# Changing a minibinder against cytidylate kinase

Our target was cytidylate kinase.

Target sequence: MVEIICISGLVGSGKDSVADVVAERLKYHRVRLTFKDAAQRMGITLMEYHAYVEKDLTIDKEFDKMQIKEARKTDSILSTWLSGWLVKDAAIRVWLEASSKARAERISKRDGMSKAKALKHVNERDMHNRGRYMALYGVDIYDHSNFDIIINTEKYSVDQIADIVVAAYRSRKR

Starting binder: MSEADEKLVEKIFKELLSEYRDTPDYDPDNPSPTPPYAKFARRAIELIRRDISSITDDEIEELLELFEDYAKND

The predicted pose of the binder on its target:
């Protein structure tokens, strides 16, 4: 049976960095579909794909489904926004917790924008995404009751968080 | 494409991605195929077709892949 580890978190939570390290340590497939991959799977050009995306709000949902289908092919790490809600048979579902301030500081440093601008973007995106995912999927991204483990990323490095995830995964398999 | 064409493409991409990055739809960790993203990607191609009249459909496909790469990395 294919093992899928889901790592989720809000914008700037570090979910992709943690997913990369976990995938490297377990030698699991790191799911990273591109829009070109999606277009190819639909049998259309990338230009045609974007024309559909512009006109059809459900294409984002289909892209999420494609990534989940890819994750089911082999033991894998999936770090999309919704993976912890959509992959009900995941081996483990991890939520990475971080305050808006902490996430803004990370984005500010990474993207070279001011802390104030980064905080504004983080707050706007959180509100937008909460509303969007409720409308499209009936999912409240602030309800983490579906997750098996919640890790406060403000207290740990990426490597330490990956250690915790791998340990929790291996403990649960036993 | 010429070196001048490549610089023009880079300028167009940077300008449009700057606008996209200020929208609430932008996710630097994992861009999603949403109407706002697609609108900026298609607008970039419109400008490229206007300014580089010799550009081919195959080159446009490659540029759309590059646009996604730019969106993920700042």

The structures came from modeling, so please hear every binding effect as a prediction rather than a measurement.

## 1. p.Leu63Ala

We began with p.Leu63Ala, and predicted affinity went down sharply. The binder's Leu63, in helix 3, had no consistent contact with the target, yet the mutant could not be placed reliably. Perhaps the leucine supported the binder's own fold. We kept the starting design.

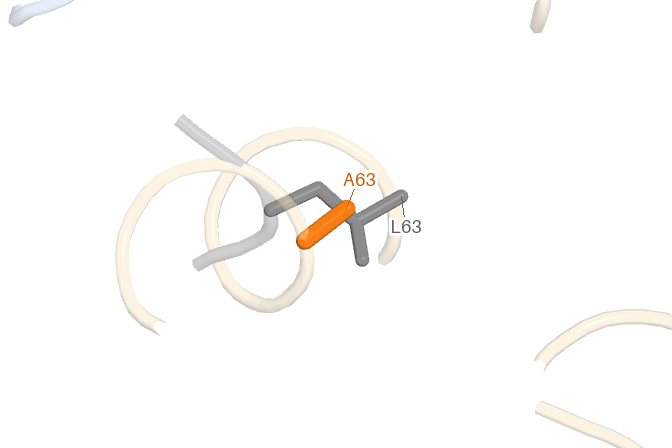
The p.Leu63Ala site, old side chain gray and new orange, with no target residue (blue in these close-ups) near enough to draw. Only one of the repeated predictions is pictured each time, with dashes for its possible hydrogen bonds; only those that persist from model to model count as bonds in the text.

## 2. p.Glu65Gln

Owing to p.Glu65Gln, the modeled complex weakened greatly. Glu65, also in helix 3, had rested against the target's Lys36; with glutamine, the docking became uncertain. These side chains are similar in size, so the negative charge beside that lysine probably mattered.

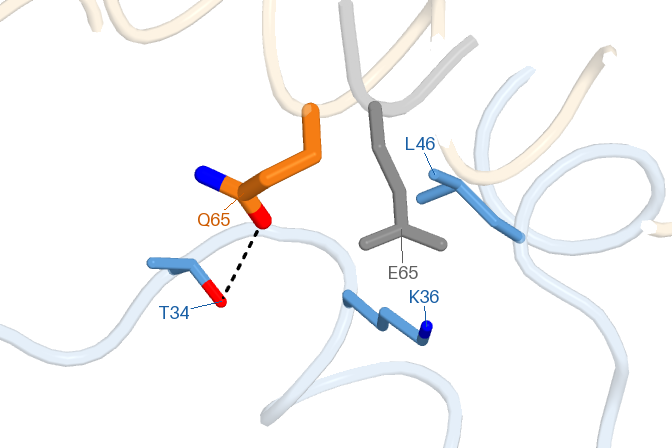
The p.Glu65Gln change with target Thr34, Lys36 and Leu46.

## 3. p.Glu68Met

Carrying p.Glu68Met, the binder formed a far weaker predicted interaction than the best design so far. From helix 3, Glu68 had touched target Thr34 and Phe35 and hydrogen-bonded to the Phe35 backbone. Methionine is a poor hydrogen-bond acceptor, which may explain why no dependable pose emerged.

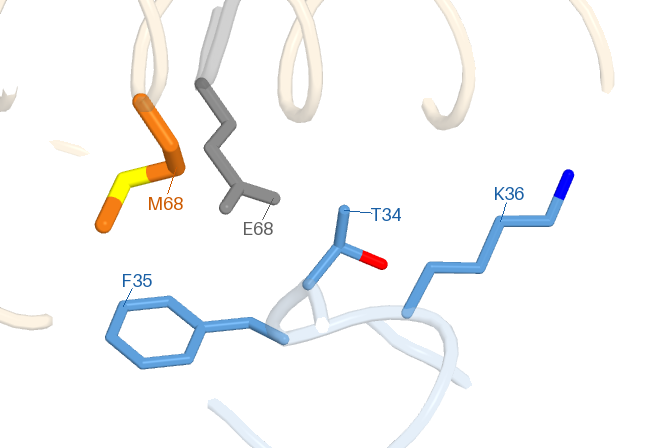
The p.Glu68Met change with target Thr34, Phe35 and Lys36.

## 4. p.Pro33Arg, p.Pro35Ala and p.Ile45Glu

Predicted affinity for the mutant combining p.Pro33Arg, p.Pro35Ala and p.Ile45Glu went down. The binder's loop residue Pro33 had nestled among target Phe35, Tyr49, Val53, Ile59, Asp60 and Phe63. Arginine made a backbone hydrogen bond to Asp60, but left that largely hydrophobic patch and approached the target's like-charged Arg132.

In helix 2, Ala35 only grazed target Glu54 and Leu57, where proline had packed, while Glu45 retained isoleucine's contact with target Met47. We could not apportion the blame, and kept none of these changes.

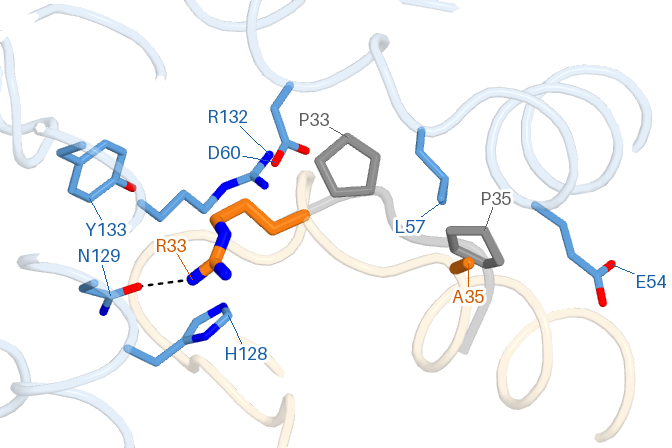
The p.Pro33Arg and p.Pro35Ala changes with target residues including Glu54, Leu57, Asp60 and Arg132.

## 5. p.Lys39Arg

Owing to p.Lys39Arg, the modeled complex strengthened. In helix 2, lysine had scarcely reached the target's Glu54, whereas arginine lay against it. The broader charged tip plausibly suited that acidic neighbor, although binder Asp25 lost a hydrogen bond to target His128. This became the best design so far.

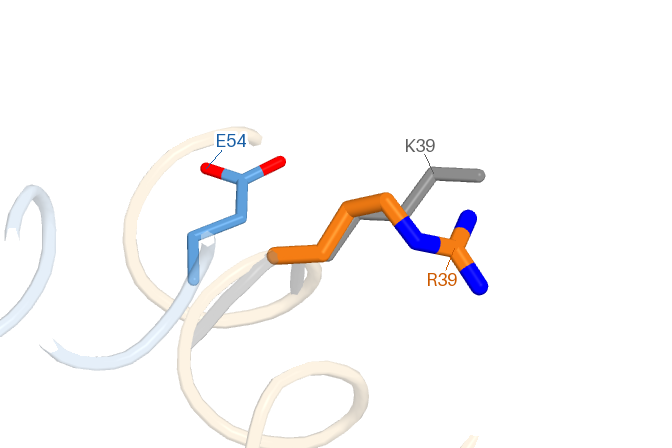
The p.Lys39Arg change with target Glu54.

## 6. p.Pro33Thr

Carrying p.Pro33Thr, the binder was predicted to hold the target much more weakly than the best design so far. Of proline's partners, threonine retained only Phe35 and Phe63, and the binder's Pro35 and Tyr37 lost packing too. Hydrogen bonds gained by binder Asp25 and Asn30 evidently did not compensate. As with arginine, a polar side chain seemed ill-suited to this patch.

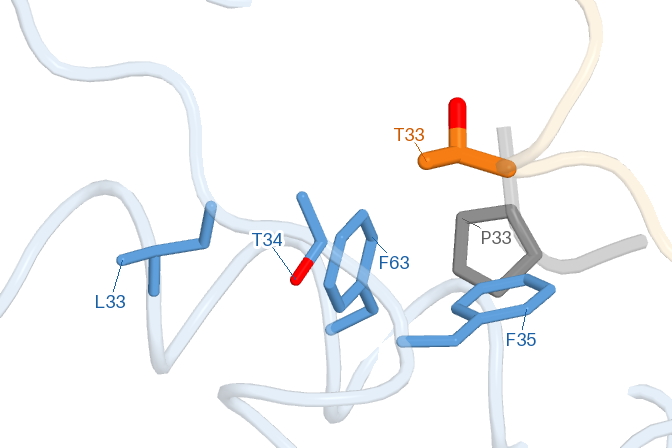
The p.Pro33Thr change with target Leu33, Thr34, Phe35 and Phe63.

## 7. p.Ile45Leu

Predicted affinity for the p.Ile45Leu mutant fell steeply. Ile45, in helix 2, had leaned on target Met47, but leucine left the binder's placement unresolved. Even glutamate had preserved that contact earlier, so the contacts did not explain this result.

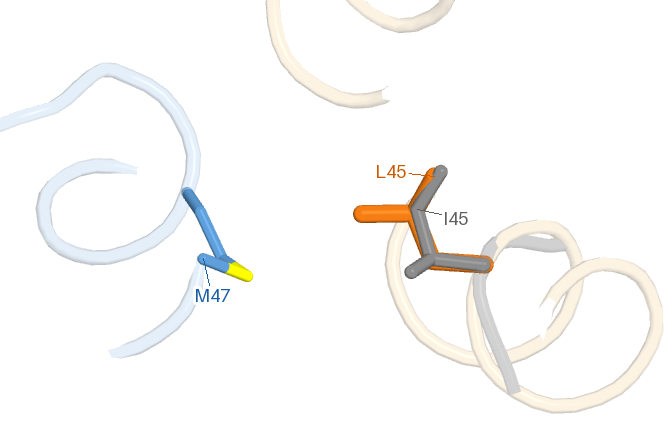
The p.Ile45Leu change with target Met47.

## 8. p.Glu61Tyr

Owing to p.Glu61Tyr, the computed complex weakened drastically. Glu61, in helix 3, had sat against target Thr45 and Leu46, hydrogen-bonding to the backbone of Leu46 and Met47. Tyrosine gave no convincing pose, presumably because it could not stand in for a carboxylate accepting those bonds.

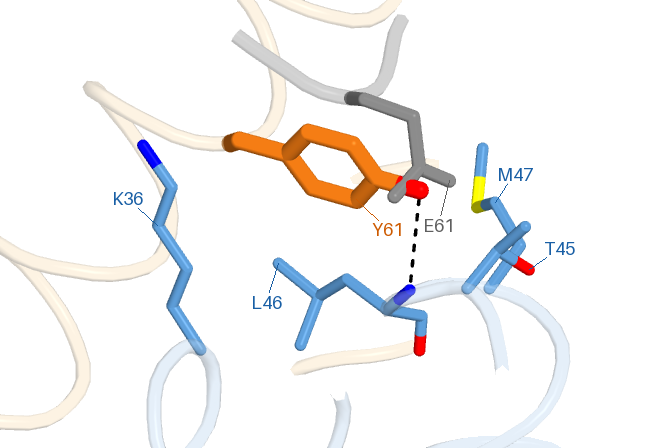
The p.Glu61Tyr change with target Lys36, Thr45, Leu46 and Met47.

## 9. p.Ser18Ala

Carrying p.Ser18Ala, the binder formed a weaker predicted interaction than the best design so far. Neither serine nor alanine at this helix 1 position touched the target consistently, so the contacts offered no explanation.

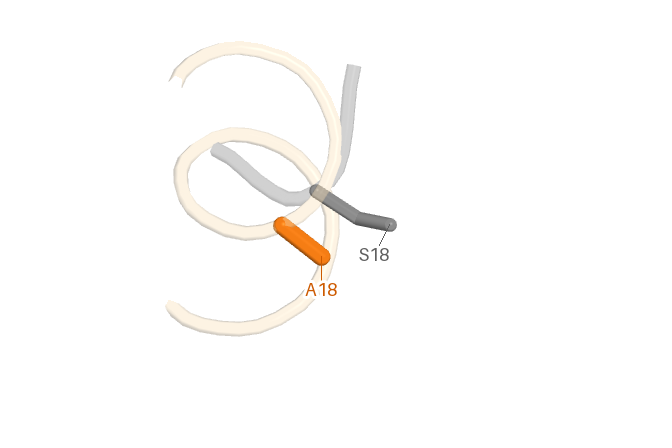
The p.Ser18Ala site, with no target residue near enough to draw.

## 10. p.Thr34Leu

Predicted affinity for the p.Thr34Leu mutant dropped a long way. The binder's Thr34 had merely brushed target Val53, Asp60 and Arg132, yet with leucine the binding mode was unclear. Threonine often caps the start of a helix, and here it may have steadied the junction between the loop and helix 2.

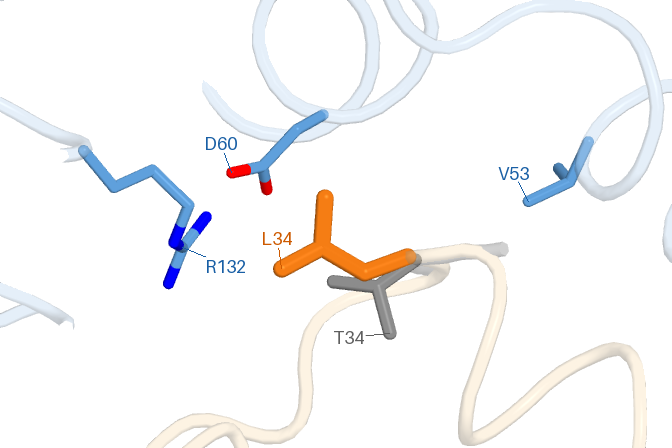
The p.Thr34Leu change with target Val53, Asp60 and Arg132.

## 11. p.Glu61Phe

Owing to p.Glu61Phe, the modeled complex weakened severely. Like tyrosine, phenylalanine yielded no trustworthy pose. Its ring could not replace glutamate's hydrogen bonds to the backbone of target Leu46 and Met47, again suggesting that this spot needed the carboxylate.

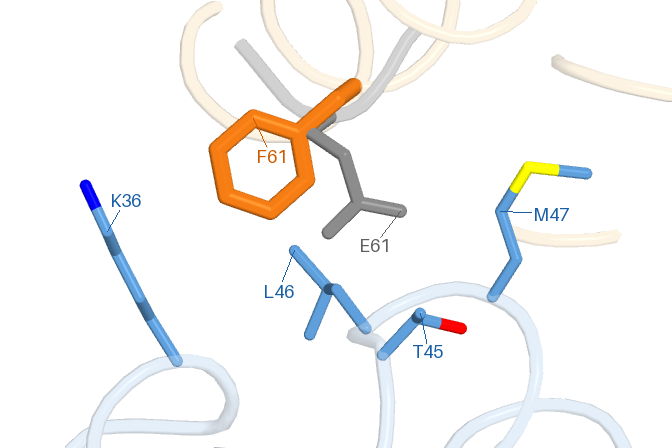
The p.Glu61Phe change with target Lys36, Thr45, Leu46 and Met47.

## 12. p.Pro35Met

Carrying p.Pro35Met, the binder had a much weaker predicted grip than the best design so far. Methionine still met target Glu54 and Leu57, and binder Asp27 gained a salt bridge to target Lys15. But the binder's Pro28, Pro33 and Arg39 slipped off target Val11, Asp60 and Glu54, respectively. Proline's rigidity at the start of helix 2 may have positioned those neighbors.

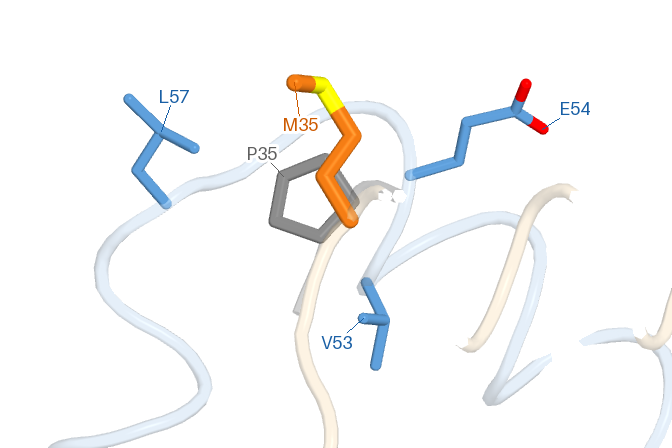
The p.Pro35Met change with target Val53, Glu54 and Leu57.

## 13. p.Pro24Arg, p.Glu61Met and p.Glu65Leu

Predicted affinity for the mutant with p.Pro24Arg, p.Glu61Met and p.Glu65Leu plunged, and it found no reliable pose. The binder's loop residue Pro24 had rested on target His128, Glu61 had gripped the target backbone, and Glu65 had by now formed a salt bridge with target Lys36. Losing the glutamates was a plausible cause, given the earlier mutants, but no change was isolated here.

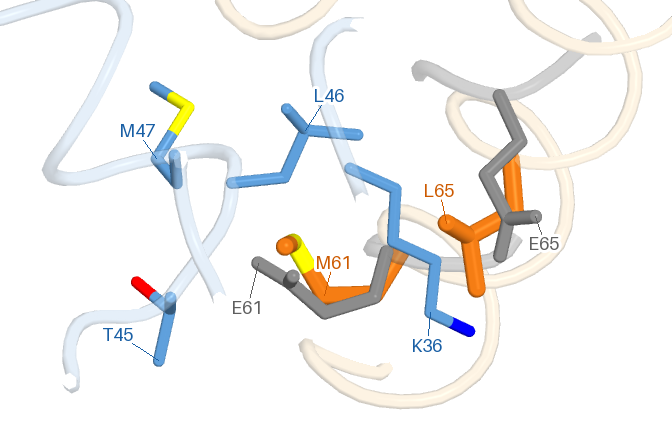
The p.Glu61Met and p.Glu65Leu changes with target Lys36, Thr45, Leu46 and Met47.

## 14. p.Pro31Leu

Owing to p.Pro31Leu, the modeled complex strengthened. Both residues at this loop position contacted target Phe35, and the larger leucine may have covered the ring better. The other contacts did not explain the gain: binder Asp29 traded its salt bridge with target Lys15 for simple packing, while binder Tyr26 and Pro33 lost some packing. We carried Leu31 forward alongside Arg39.

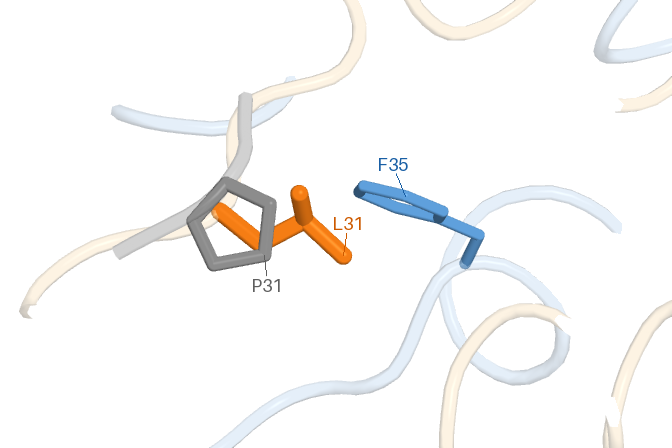
The p.Pro31Leu change with target Phe35.

## 15. p.Ser32Arg, p.Arg42Met and p.Asp74Ser

Carrying p.Ser32Arg, p.Arg42Met and p.Asp74Ser, the binder formed a stronger predicted interaction than the best design so far. In the loop, Ser32 had hydrogen-bonded to target Arg132. Arginine, despite that like-charged neighbor, made salt bridges to target Asp60 and Asp64 and a hydrogen bond to Tyr133.

In helix 2, Met42 kept arginine's packing against target Met47, His50 and Ala51 but gave up its salt bridge to Glu54. At the binder's tail, Ser74 let go of the target, shedding both a salt bridge to Arg110 and a possible repulsion from Asp111. Meanwhile, binder Asp25 and Asp29 gained salt bridges to target Arg132 and Arg110, respectively. We kept all three changes without being able to credit any one.

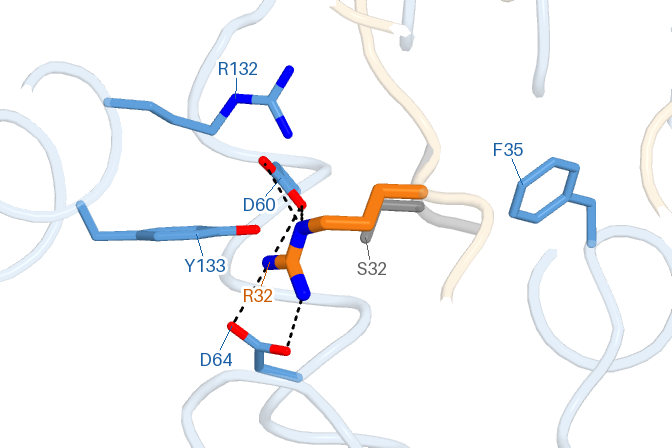
The p.Ser32Arg change with target Phe35, Asp60, Asp64, Arg132 and Tyr133.

## 16. p.Pro35Leu

Predicted affinity for the p.Pro35Leu mutant went down. Leucine kept proline's contact with target Glu54 but lost Leu57. Binder Asn30 gained a hydrogen bond to target Tyr133, while binder Arg32 lost its own, and Asp29 and Pro33 also shed contacts. As with methionine, removing this proline appeared to unsettle the adjoining loop, so we retained it.

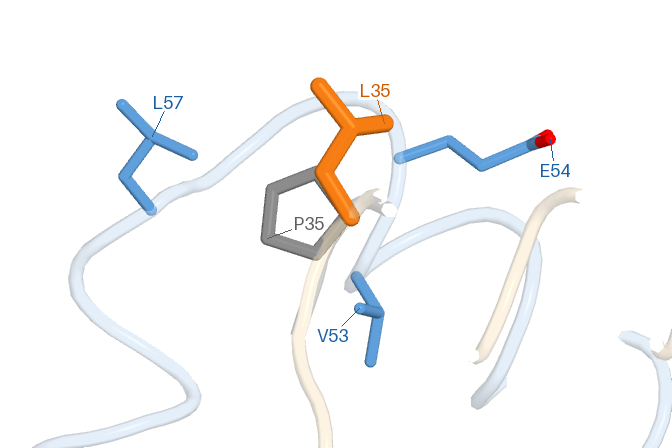
The p.Pro35Leu change with target Val53, Glu54 and Leu57.

## What the predictions favored

The best design overall was mutant 15, carrying p.Pro31Leu, p.Ser32Arg, p.Lys39Arg, p.Arg42Met and p.Asp74Ser. It was predicted to bind far better than the start, with a confidently modeled interface.

Final binder: MSEADEKLVEKIFKELLSEYRDTPDYDPDNLRPTPPYARFAMRAIELIRRDISSITDDEIEELLELFEDYAKNS

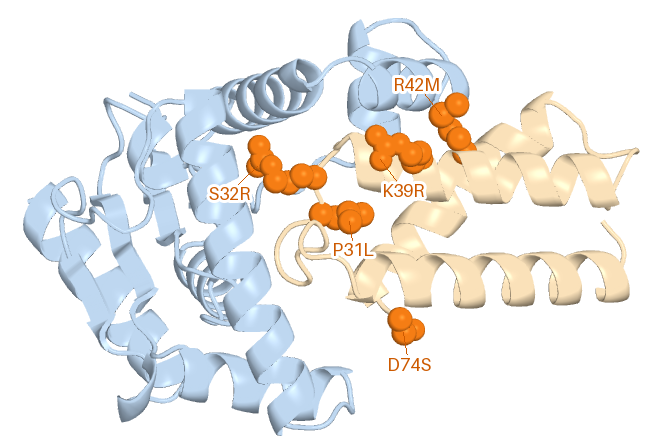
The final complex, target pale blue and binder pale orange, with side chains that differ from the start as orange spheres.

So what did this target want? The predictions favored carboxylates along binder helix 3: Glu61 against the backbone of target Leu46 and Met47, Glu68 against that of Phe35, and Glu65 beside Lys36. They favored nonpolar side chains around target Phe35, namely Leu31 and Pro33, followed by a rigid Pro35 beside target Leu57.

They also favored matching charges, with binder Arg39 facing target Glu54. The final design likewise set Arg32 against target Asp60 and Asp64, Asp25 against target Arg132, and Asp29 against target Lys15 and Arg110, although none of these was tested alone.

The predictions argued against uncharged replacements for those glutamates, polar residues at binder position 33, and giving up Pro35. They also warned against assuming that a light contact, or none, meant a free position: changing the binder's Ser18, Thr34, Ile45 or Leu63 cost predicted affinity.